The target is a SnoaL-like domain-containing protein from Sphingomonadaceae: MSLEGNKKVALEFFDAVASGDTARMGALMTDDATWWVIPSTVFSGLHQKNDFLAIVPQLFAEADGPFTFRFDDITAENNRVAITAKGHILMKSGKAYSSDYHFLLFFRDGKISAGKEYMDSAHVGEVFGFPEATVAA

The starting binder is a nanobody: QVQLQESGGGLVQAGGSLRLSCAASGSTSNIRITGWYRQAPGKEREFVAAITTSGRTYYADSVKGRFTISRDNAKNTVYLQMNSLKPEDTAVYYCAVIEYRGRIKVYWGQGTQVTVSS

Predicted complex (target, then binder):
């Protein structure tokens, strides 16, 4: 798969995310794909493919409008695609979620084999709540 | 920890109806959302419907108007009423709960087979 092919799959993947199309998201990911979210949010951690795909509909169940992405920069090298983007969704609570993202995607055979998601973790906390602090035993 | 038991699957003719149940047990007080997903052989697992603890619902476009998700809080059970079934609805149906105790954790049931004959 070419560098431009990987960029195209990455953009298609986020279009599927924005539309809540979990089957299309899954078709663009390898069977063993993982998704990592930056620490200090309720979504943080390393998620297996099906667990990650289950989380996406939660956003739409609480949404009062579409989730939109605007892609600023996209760069590909070797088996990786790096994207800067802005995401926006209005929640039924009345809160607006707007975040600047960085995604680093890893590819195998033209499919996403791993994703790393970076965003405004403080804003995630404001909209979705903060994780409980870990207390050492 | 949450344990989930699906039931209500089976064989049905096209145009028929089935009602699936997902009974949750264990530490259920932090469940935020319960959803139904399905996976046909050789296909990706796909979202079907979800319901929040407040009763808000969300459906995949392919099932809107045919499927209804509901909950019985007293029984810790979520239902999927499937009407006007089509052969393309044939799949293993999984329930999944999203527990929220400061951080999201997903729990899956074992799945129940739905087969819609033409």
């Amino acid at each position: 798969m070419s560098l431009e092919g990987n960029k195209k799959v990455a953009l298609e993947f986020f279009d599927a995310v924005a539309s809540g199309d979990t089957a299309r998201m899954g078709a663009l990911m390898t069977d063993d794909a993982t998704w990592w979210v930056i620490p200090s949010t309720v979504f943080s951690g390393l998620h297996q493919k099906n667990d990650f795909l289950a989380i996406v509909p939660q956003l739409f169940a609480e949404a009062d409008g579409p989730f939109t992405f605007r892609f600023d920069d996209i760069t590909a090298e070797n088996n990786r695609v790096a994207i800067t983007a802005k995401g926006h969704i209005l929640m039924k609570s009345g809160k607006a979620y707007s975040s600047d993202y960085h995604f680093l995607l890893f590819f195998r055979d033209g499919k996403i084999s791993a994703g790393k998601e970076y965003m405004d973790s403080a804003h995630v906390g404001e909209v979705f709540g903060f994780p409980e602090a870990t207390v050492a035993a | 920890q949450v344990q989930l038991q699906e039931s209500g699957g089976g064989l049905v003719q096209a145009g028929g109806s089935l009602r699936l149940s997902c009974a949750a047990s264990g530490s259920t007080s932090n469940i935020r959302i319960t959803g139904w997903y399905r996976q046909a052989p050789g296909k990706e697992r796909e979202f079907v419907a979800a319901i929040t603890t407040s009763g808000r619902t969300y459906y995949a476009d392919s099932v809107k108007g045919r499927f209804t998700i509901s909950r019985d809080n007293a029984k810790n059970t979520v239902y999927l009423q499937m009407n006007s079934l089509k052969p393309e609805d044939t799949a293993v149906y999984y329930c999944a709960v999203i527990e929220y105790r400061g951080r999201i954790k997903v729990y899956w049931g074992q799945g129940t087979q739905v087969t819609v004959s033409s």

Numbering runs sequentially along each chain, not by an antibody scheme. All structures and outcomes here are model predictions, not experimental results.

The nanobody lies against the target's helical stretch from N50 to E62, using framework residues Y37, F47 and W108. Binder I33 and I98 meet target Q58, CDR2 reaches target F60 to E62, and CDR3 runs beside the target's V42 loop. Each design is compared with the working design, the best so far, initially this nanobody. Edited residues are always the binder's, and their contact partners the target's.

Problem: What do R32P in CDR1, T52S and R56K in CDR2, and R103V in CDR3 do? R56 forms a salt bridge with target E62 and lies against K92; the others only graze the target.

Solution: The design underperforms in silico. S52 meets A61, but K56 stays beside the positive K92 without the salt bridge, a possible cost.

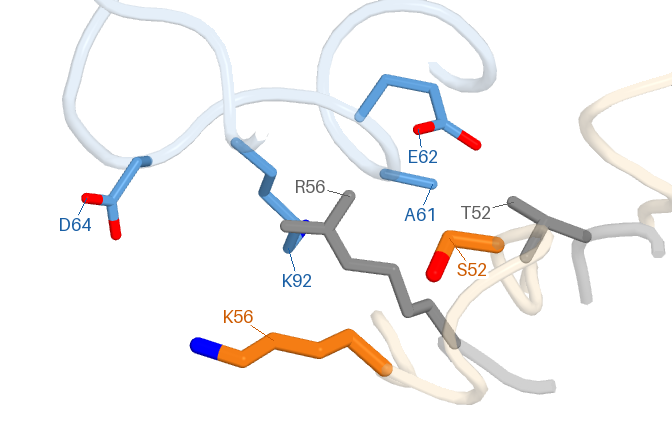
R56K and T52S near target A61, E62 and K92, with old side chains gray, new ones orange and target residues blue. Here and below, any dashes link polar atoms that lie close in one sampled model; a bond that most other predictions lack is treated as absent in the text.

Problem: Consider T52A with the CDR3 edits Y100K, G102K and R103E. Y100 contacts target V42 and hydrogen-bonds to the F128 backbone, while the rest touch lightly. What follows?

Solution: The calculation disfavors it. K102 reaches T134, but K100 only skims V42, and binder I104 loses its backbone hydrogen bond there. Loosening this CDR3 anchor probably matters.

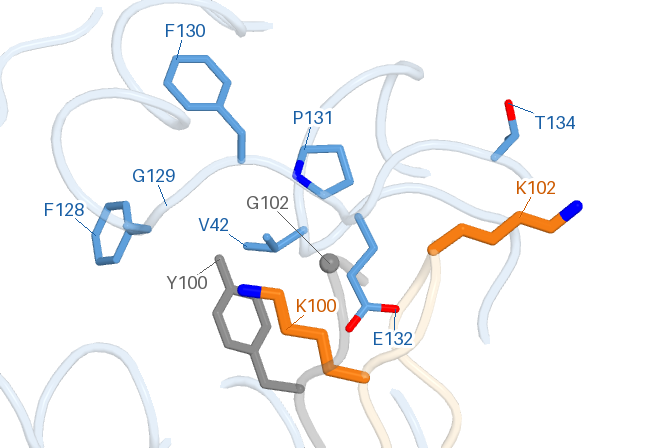
Y100K and G102K near target V42, F128 and T134.

Problem: R32, T52 and CDR3's R101 brush target Q58, A61/E62 and E132, respectively. How do R32T, T52I and R101H fare?

Solution: They are expected to hurt. I52 rests on A61, T32 has no lasting contact, and H101 stays peripheral. The contacts offer no clear explanation.

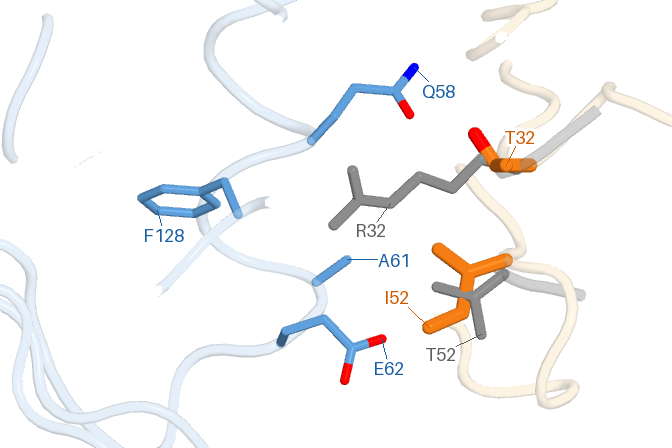
T52I and R32T near target Q58, A61 and E62.

Problem: What about I33Y, T52P, G102R and V106I? CDR1's I33 lies against target Q58, CDR3's V106 against D51 and I55; T52 and G102 make glancing contacts.

Solution: The prediction is essentially unchanged. Y33 adds P57, P52 meets A61 and E62, R102 reaches E132 and T134, and I106 keeps its partners. Even a new salt bridge from binder R101 to E132 brings no net gain.

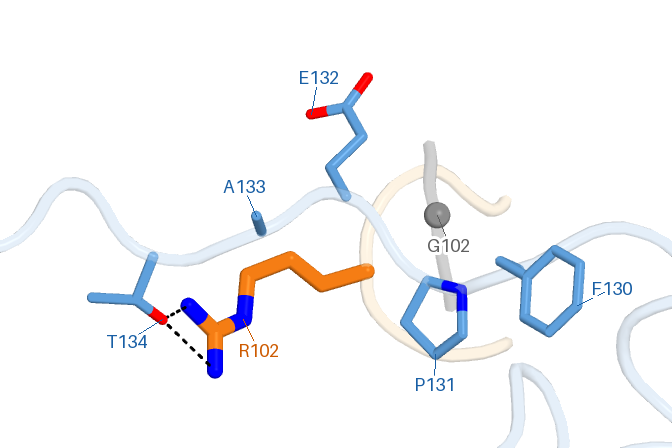
G102R near target E132 and T134.

Problem: CDR2's Y58 covers target F60 and A61, and R103 skims the V42 loop. CDR3's I104 contacts F43 and I55 and pairs backbones with V42. What do Y58N, R103T and I104V change?

Solution: The design comes out about level. N58 adds a hydrogen bond to the P57 backbone, T103 settles against V42, and V104 preserves isoleucine's contacts. Smaller residues apparently suffice here.

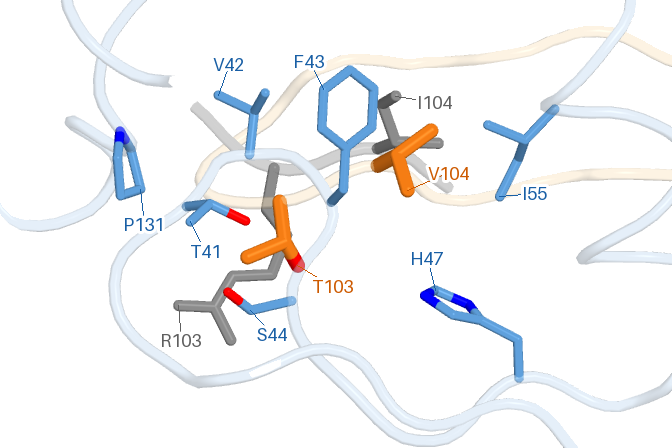
I104V and R103T near target V42, F43 and I55.

Problem: G102 lies loosely near target V42 and P131, and I104 occupies the F43/I55 patch. What happens with G102L and I104R?

Solution: Binding is far less likely, by the model, which finds no reliable placement for the nanobody. A charge on that hydrophobic patch is a plausible cause, though L102 may contribute.

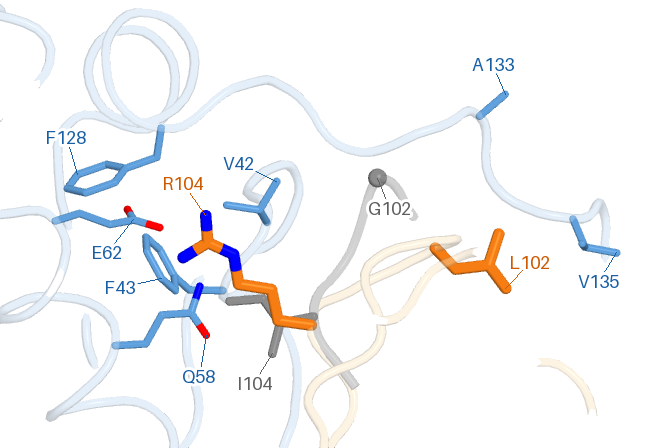
I104R and G102L with target V42, F43 and F128.

Problem: How do Y58N and R103T fare as a pair, replacing the ring on target F60 and A61 and the arginine skimming V42?

Solution: The calculation sees little difference. N58 again bonds to the P57 backbone, perhaps compensating for the lost ring, while T103 touches only lightly.

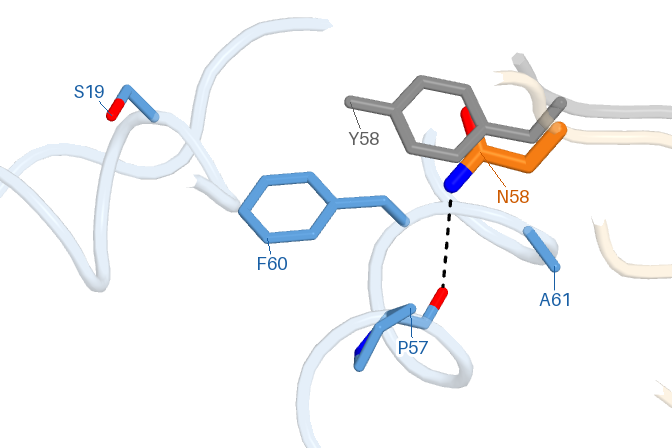
Y58N near target P57, F60 and A61.

Problem: Y58H, Y100P and I104L alter the residues on target F60/A61, V42/F128 and F43/I55, respectively. What is the effect?

Solution: This combination is disfavored by the calculation. H58 keeps its partners, but P100 loses steady contact, and L104 retains hydrophobic contact without the backbone bond to V42. A weakened CDR3 anchor is again suspect.

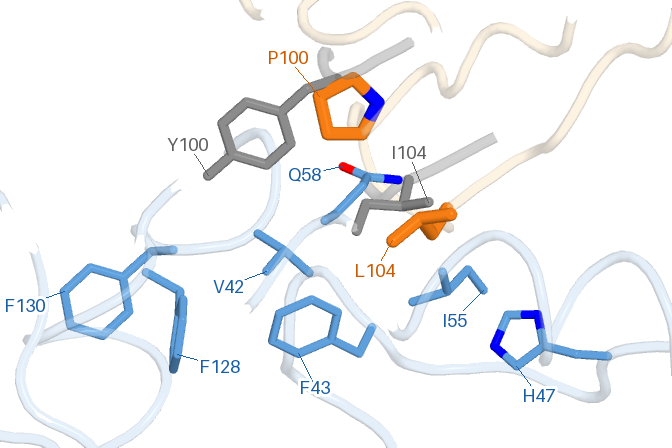
I104L and Y100P near target V42, F43, I55 and F128.

Problem: CDR2's S54 has no lasting target contact, and R103 grazes the V42 loop. What do S54R and R103T do?

Solution: The pair outperforms in silico and joins the working design. T103 and binder I104 now both lie against V42, possibly snugging CDR3 into place. R54 makes no steady contact, yet earlier designs with R103T stayed level, so credit is uncertain.

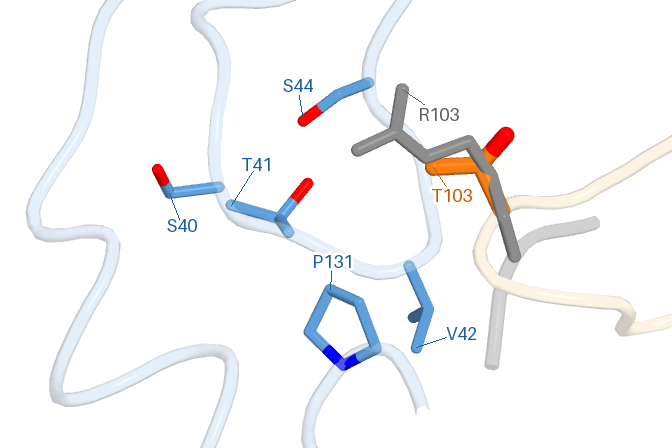
R103T near target T41, V42 and S44.

Problem: Y58 rests on target F60 and A61, and CDR3's I98 now on I55 and Q58. How do Y58R and I98A compare?

Solution: The model rates binding less likely. R58 keeps both partners, but A98 scarcely reaches Q58 and leaves I55, suggesting an underfilled space.

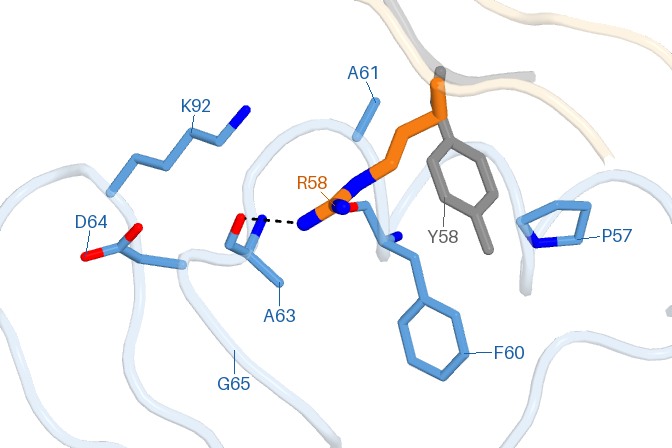
Y58R near target F60, A61 and K92.

Problem: In the working design, T52 contacts target E62, R56 contacts K92, and Y100 contacts V42. What results from T52I, R56K and Y100F?

Solution: The design underperforms badly in silico. F100 keeps V42 and adds Q58, but I52 leaves E62, K56 sits near the like-charged K92, and binder Y58 loses F60. Disruption of CDR2 seems the likelier cause.

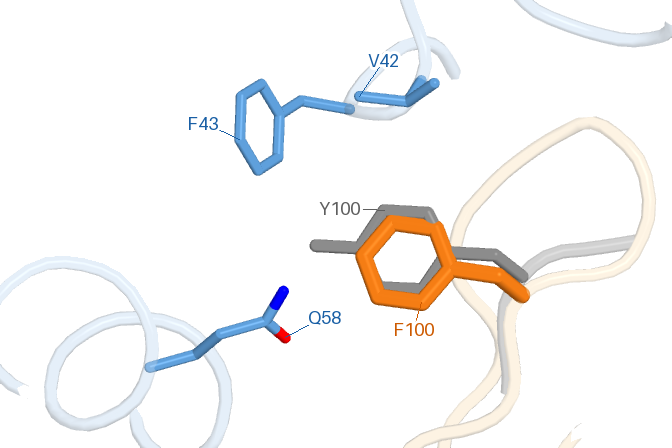
Y100F near target V42, F43 and Q58.

Problem: What of I33F, Y58N, I98L and Y100F? I33 touches target Q58, Y58 touches F60 and A61, I98 touches I55 and Q58, and Y100 touches V42.

Solution: The calculation favors the set, and all four carry forward. F33 spreads across Q58, L59 and E62, N58 bonds to the P57 backbone, L98 keeps its partners, and F100 adds F43. The backbones of binder T34 and G35 now hydrogen-bond to Q58. A closer fit around this glutamine may explain the gain, though no edit is isolated.

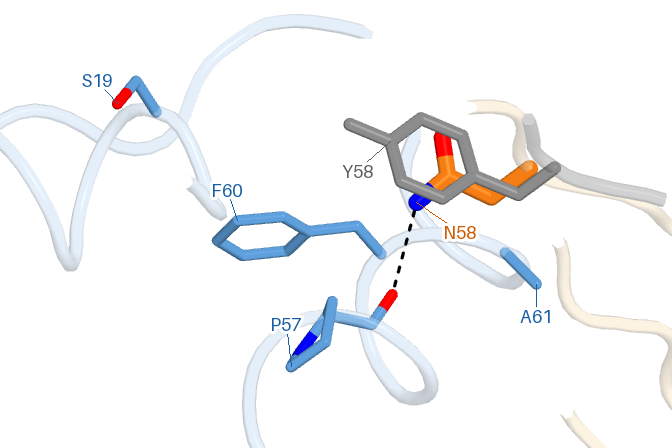
Y58N beside target P57, F60 and A61.

Problem: T52 contacts target E62, R56 bridges to E62 beside K92, and I104 touches V42, F43 and I55. What do T52S, R56G and I104V bring?

Solution: They are expected to help, and the working design takes all three. S52 keeps E62, and V104 keeps F43, I55 and the V42 backbone bond. Binder F33 gains A61, and binder R45's backbone bonds to T22. G56 gives up the salt bridge, but removing a positive charge beside K92 may compensate.

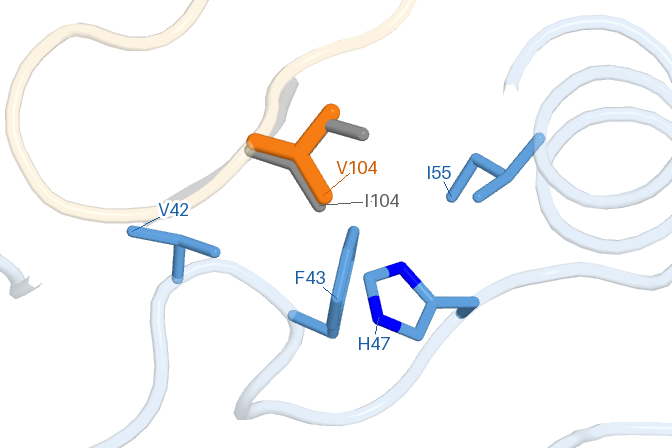
I104V near target V42, F43 and I55.

Problem: CDR3's A96 hydrogen-bonds through its backbone to target Q58, and L98 lies against I55 and Q58. How do A96S and L98E fare?

Solution: The calculation strongly disfavors them. E98 keeps leucine's neighbors, but Q58 loses its bonds to binder positions 34, 35 and 96. Burying a carboxylate beside I55 could be upsetting that network.

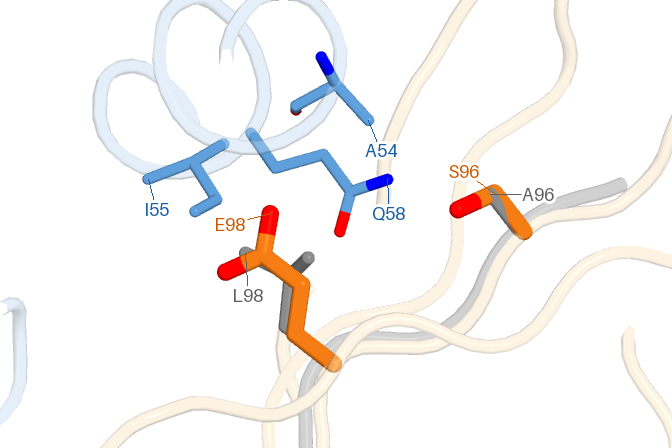
L98E and A96S near target A54, I55 and Q58.

Problem: S52 contacts target E62, A96 bonds to Q58, and V104 touches F43 and I55. What follows from S52P, A96V and V104T?

Solution: Predicted binding becomes much less likely. P52 shifts to A61, and T104 adds a hydrogen bond to V42 but loses F43. With V96, the same Q58 bonds vanish again, hinting that anything larger than alanine crowds this spot.

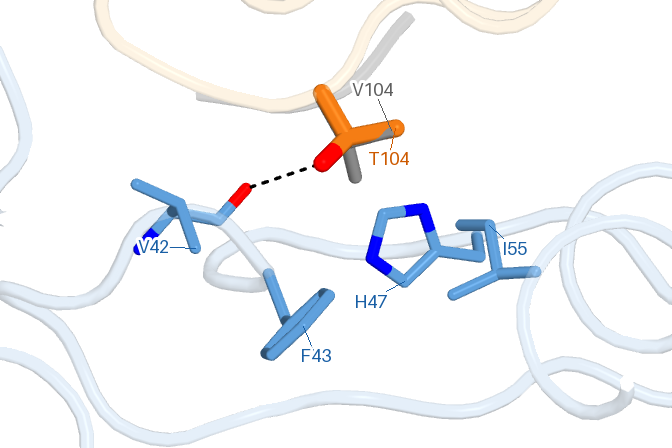
V104T near target V42, F43 and I55.

Problem: CDR1's G35 offers its backbone to target Q58, while G102 brushes V42, P131 and E132. What do G35R and G102E do?

Solution: They are expected to hurt greatly, and no dependable complex emerges. Arginine probably cannot fit where glycine approaches Q58, although E102 might also repel target E132.

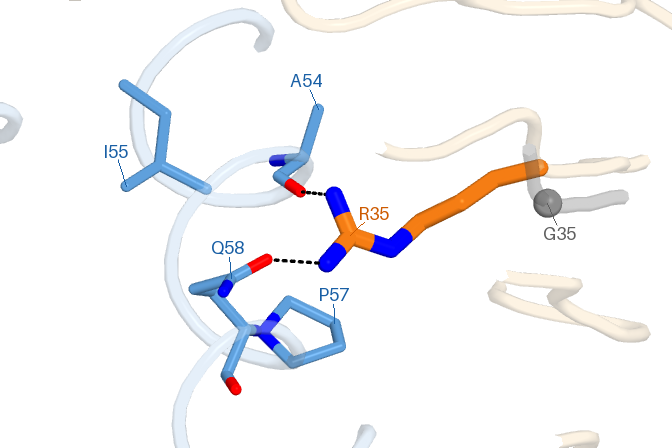
G35R near target A54, P57 and Q58.

Problem: F33 spans target Q58, L59, A61 and E62; N58 touches F60 and A61 and bonds to P57. What about F33Y and N58V?

Solution: The result is roughly a tie in silico, so the working design stands. Y33 keeps the ring's contacts, and V58 keeps F60 and A61 without the hydrogen bond, which therefore appears dispensable.

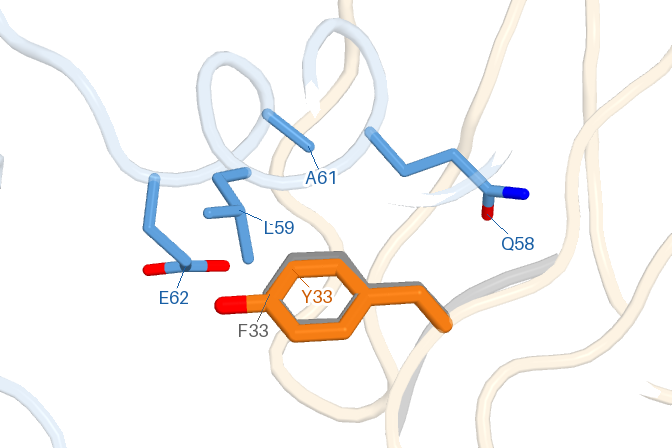
F33Y near target Q58, L59, A61 and E62.

Problem: In CDR2, A50 contacts target Q58 and T57 skims F60 and A61. L98 touches I55 and Q58, and T103 touches V42. How do A50S, T57S, L98A and T103D compare?

Solution: The design is heavily disfavored by the calculation. S50 and S57 gain hydrogen bonds to the P57 and A61 backbones, but A98 and D103 retain only faint contacts, and binder T34 and G35 release Q58. Alanine at 98 again seems too small.

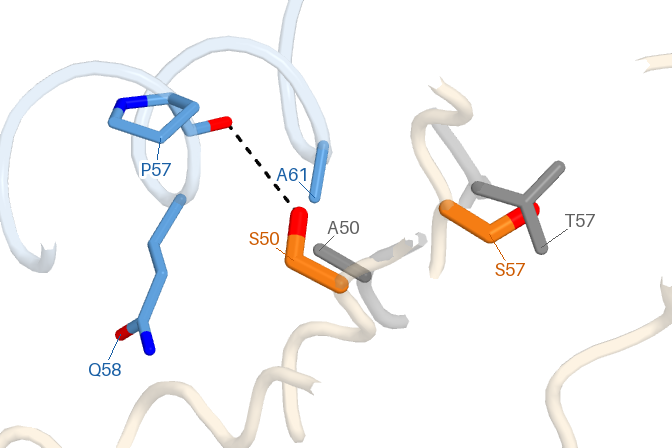
A50S and T57S near target P57, Q58 and A61.

The best design overall carries I33F, T52S, S54R, R56G, Y58N, I98L, Y100F, R103T and I104V. It far outperforms the start in silico, with a confidently predicted interface: QVQLQESGGGLVQAGGSLRLSCAASGSTSNIRFTGWYRQAPGKEREFVAAISTRGGTNYADSVKGRFTISRDNAKNTVYLQMNSLKPEDTAVYYCAVLEFRGTVKVYWGQGTQVTVSS

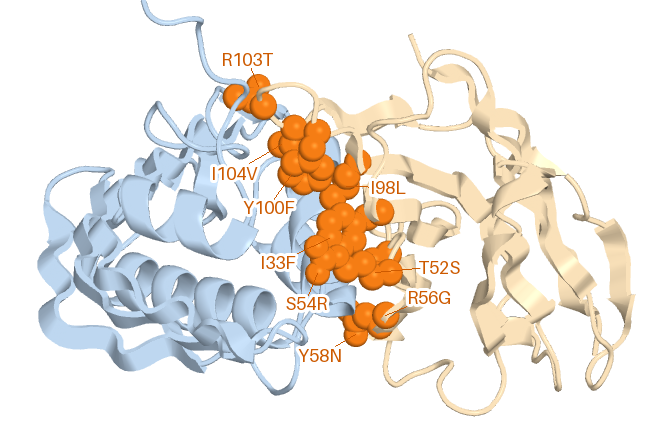
The whole final complex, with the target pale blue, the binder pale orange and side chains that differ from the start as orange spheres.

The predictions favor a binder that encloses target Q58 with backbone hydrogen bonds from positions 34, 35 and 96. That arrangement goes with glycine at 35, alanine at 96, an aromatic ring at 33 and a substantial aliphatic residue at 98. At target V42, F43 and I55, they favor an aromatic residue at binder 100 and valine or isoleucine at 104, preserving the backbone pairing with V42. Framework Y37, F47 and W108, never edited, supply the surrounding contacts. Position 58 is more tolerant, and the best design has small residues at 52, 56 and 103.

Although every design changes several residues at once, the predictions argue against charge at 98, 100 or 104, shrinking 98, enlarging 35 or 96, and lysine at 56 beside target K92. Extra hydrogen bonds elsewhere do not appear to make up for disturbing the fit around Q58.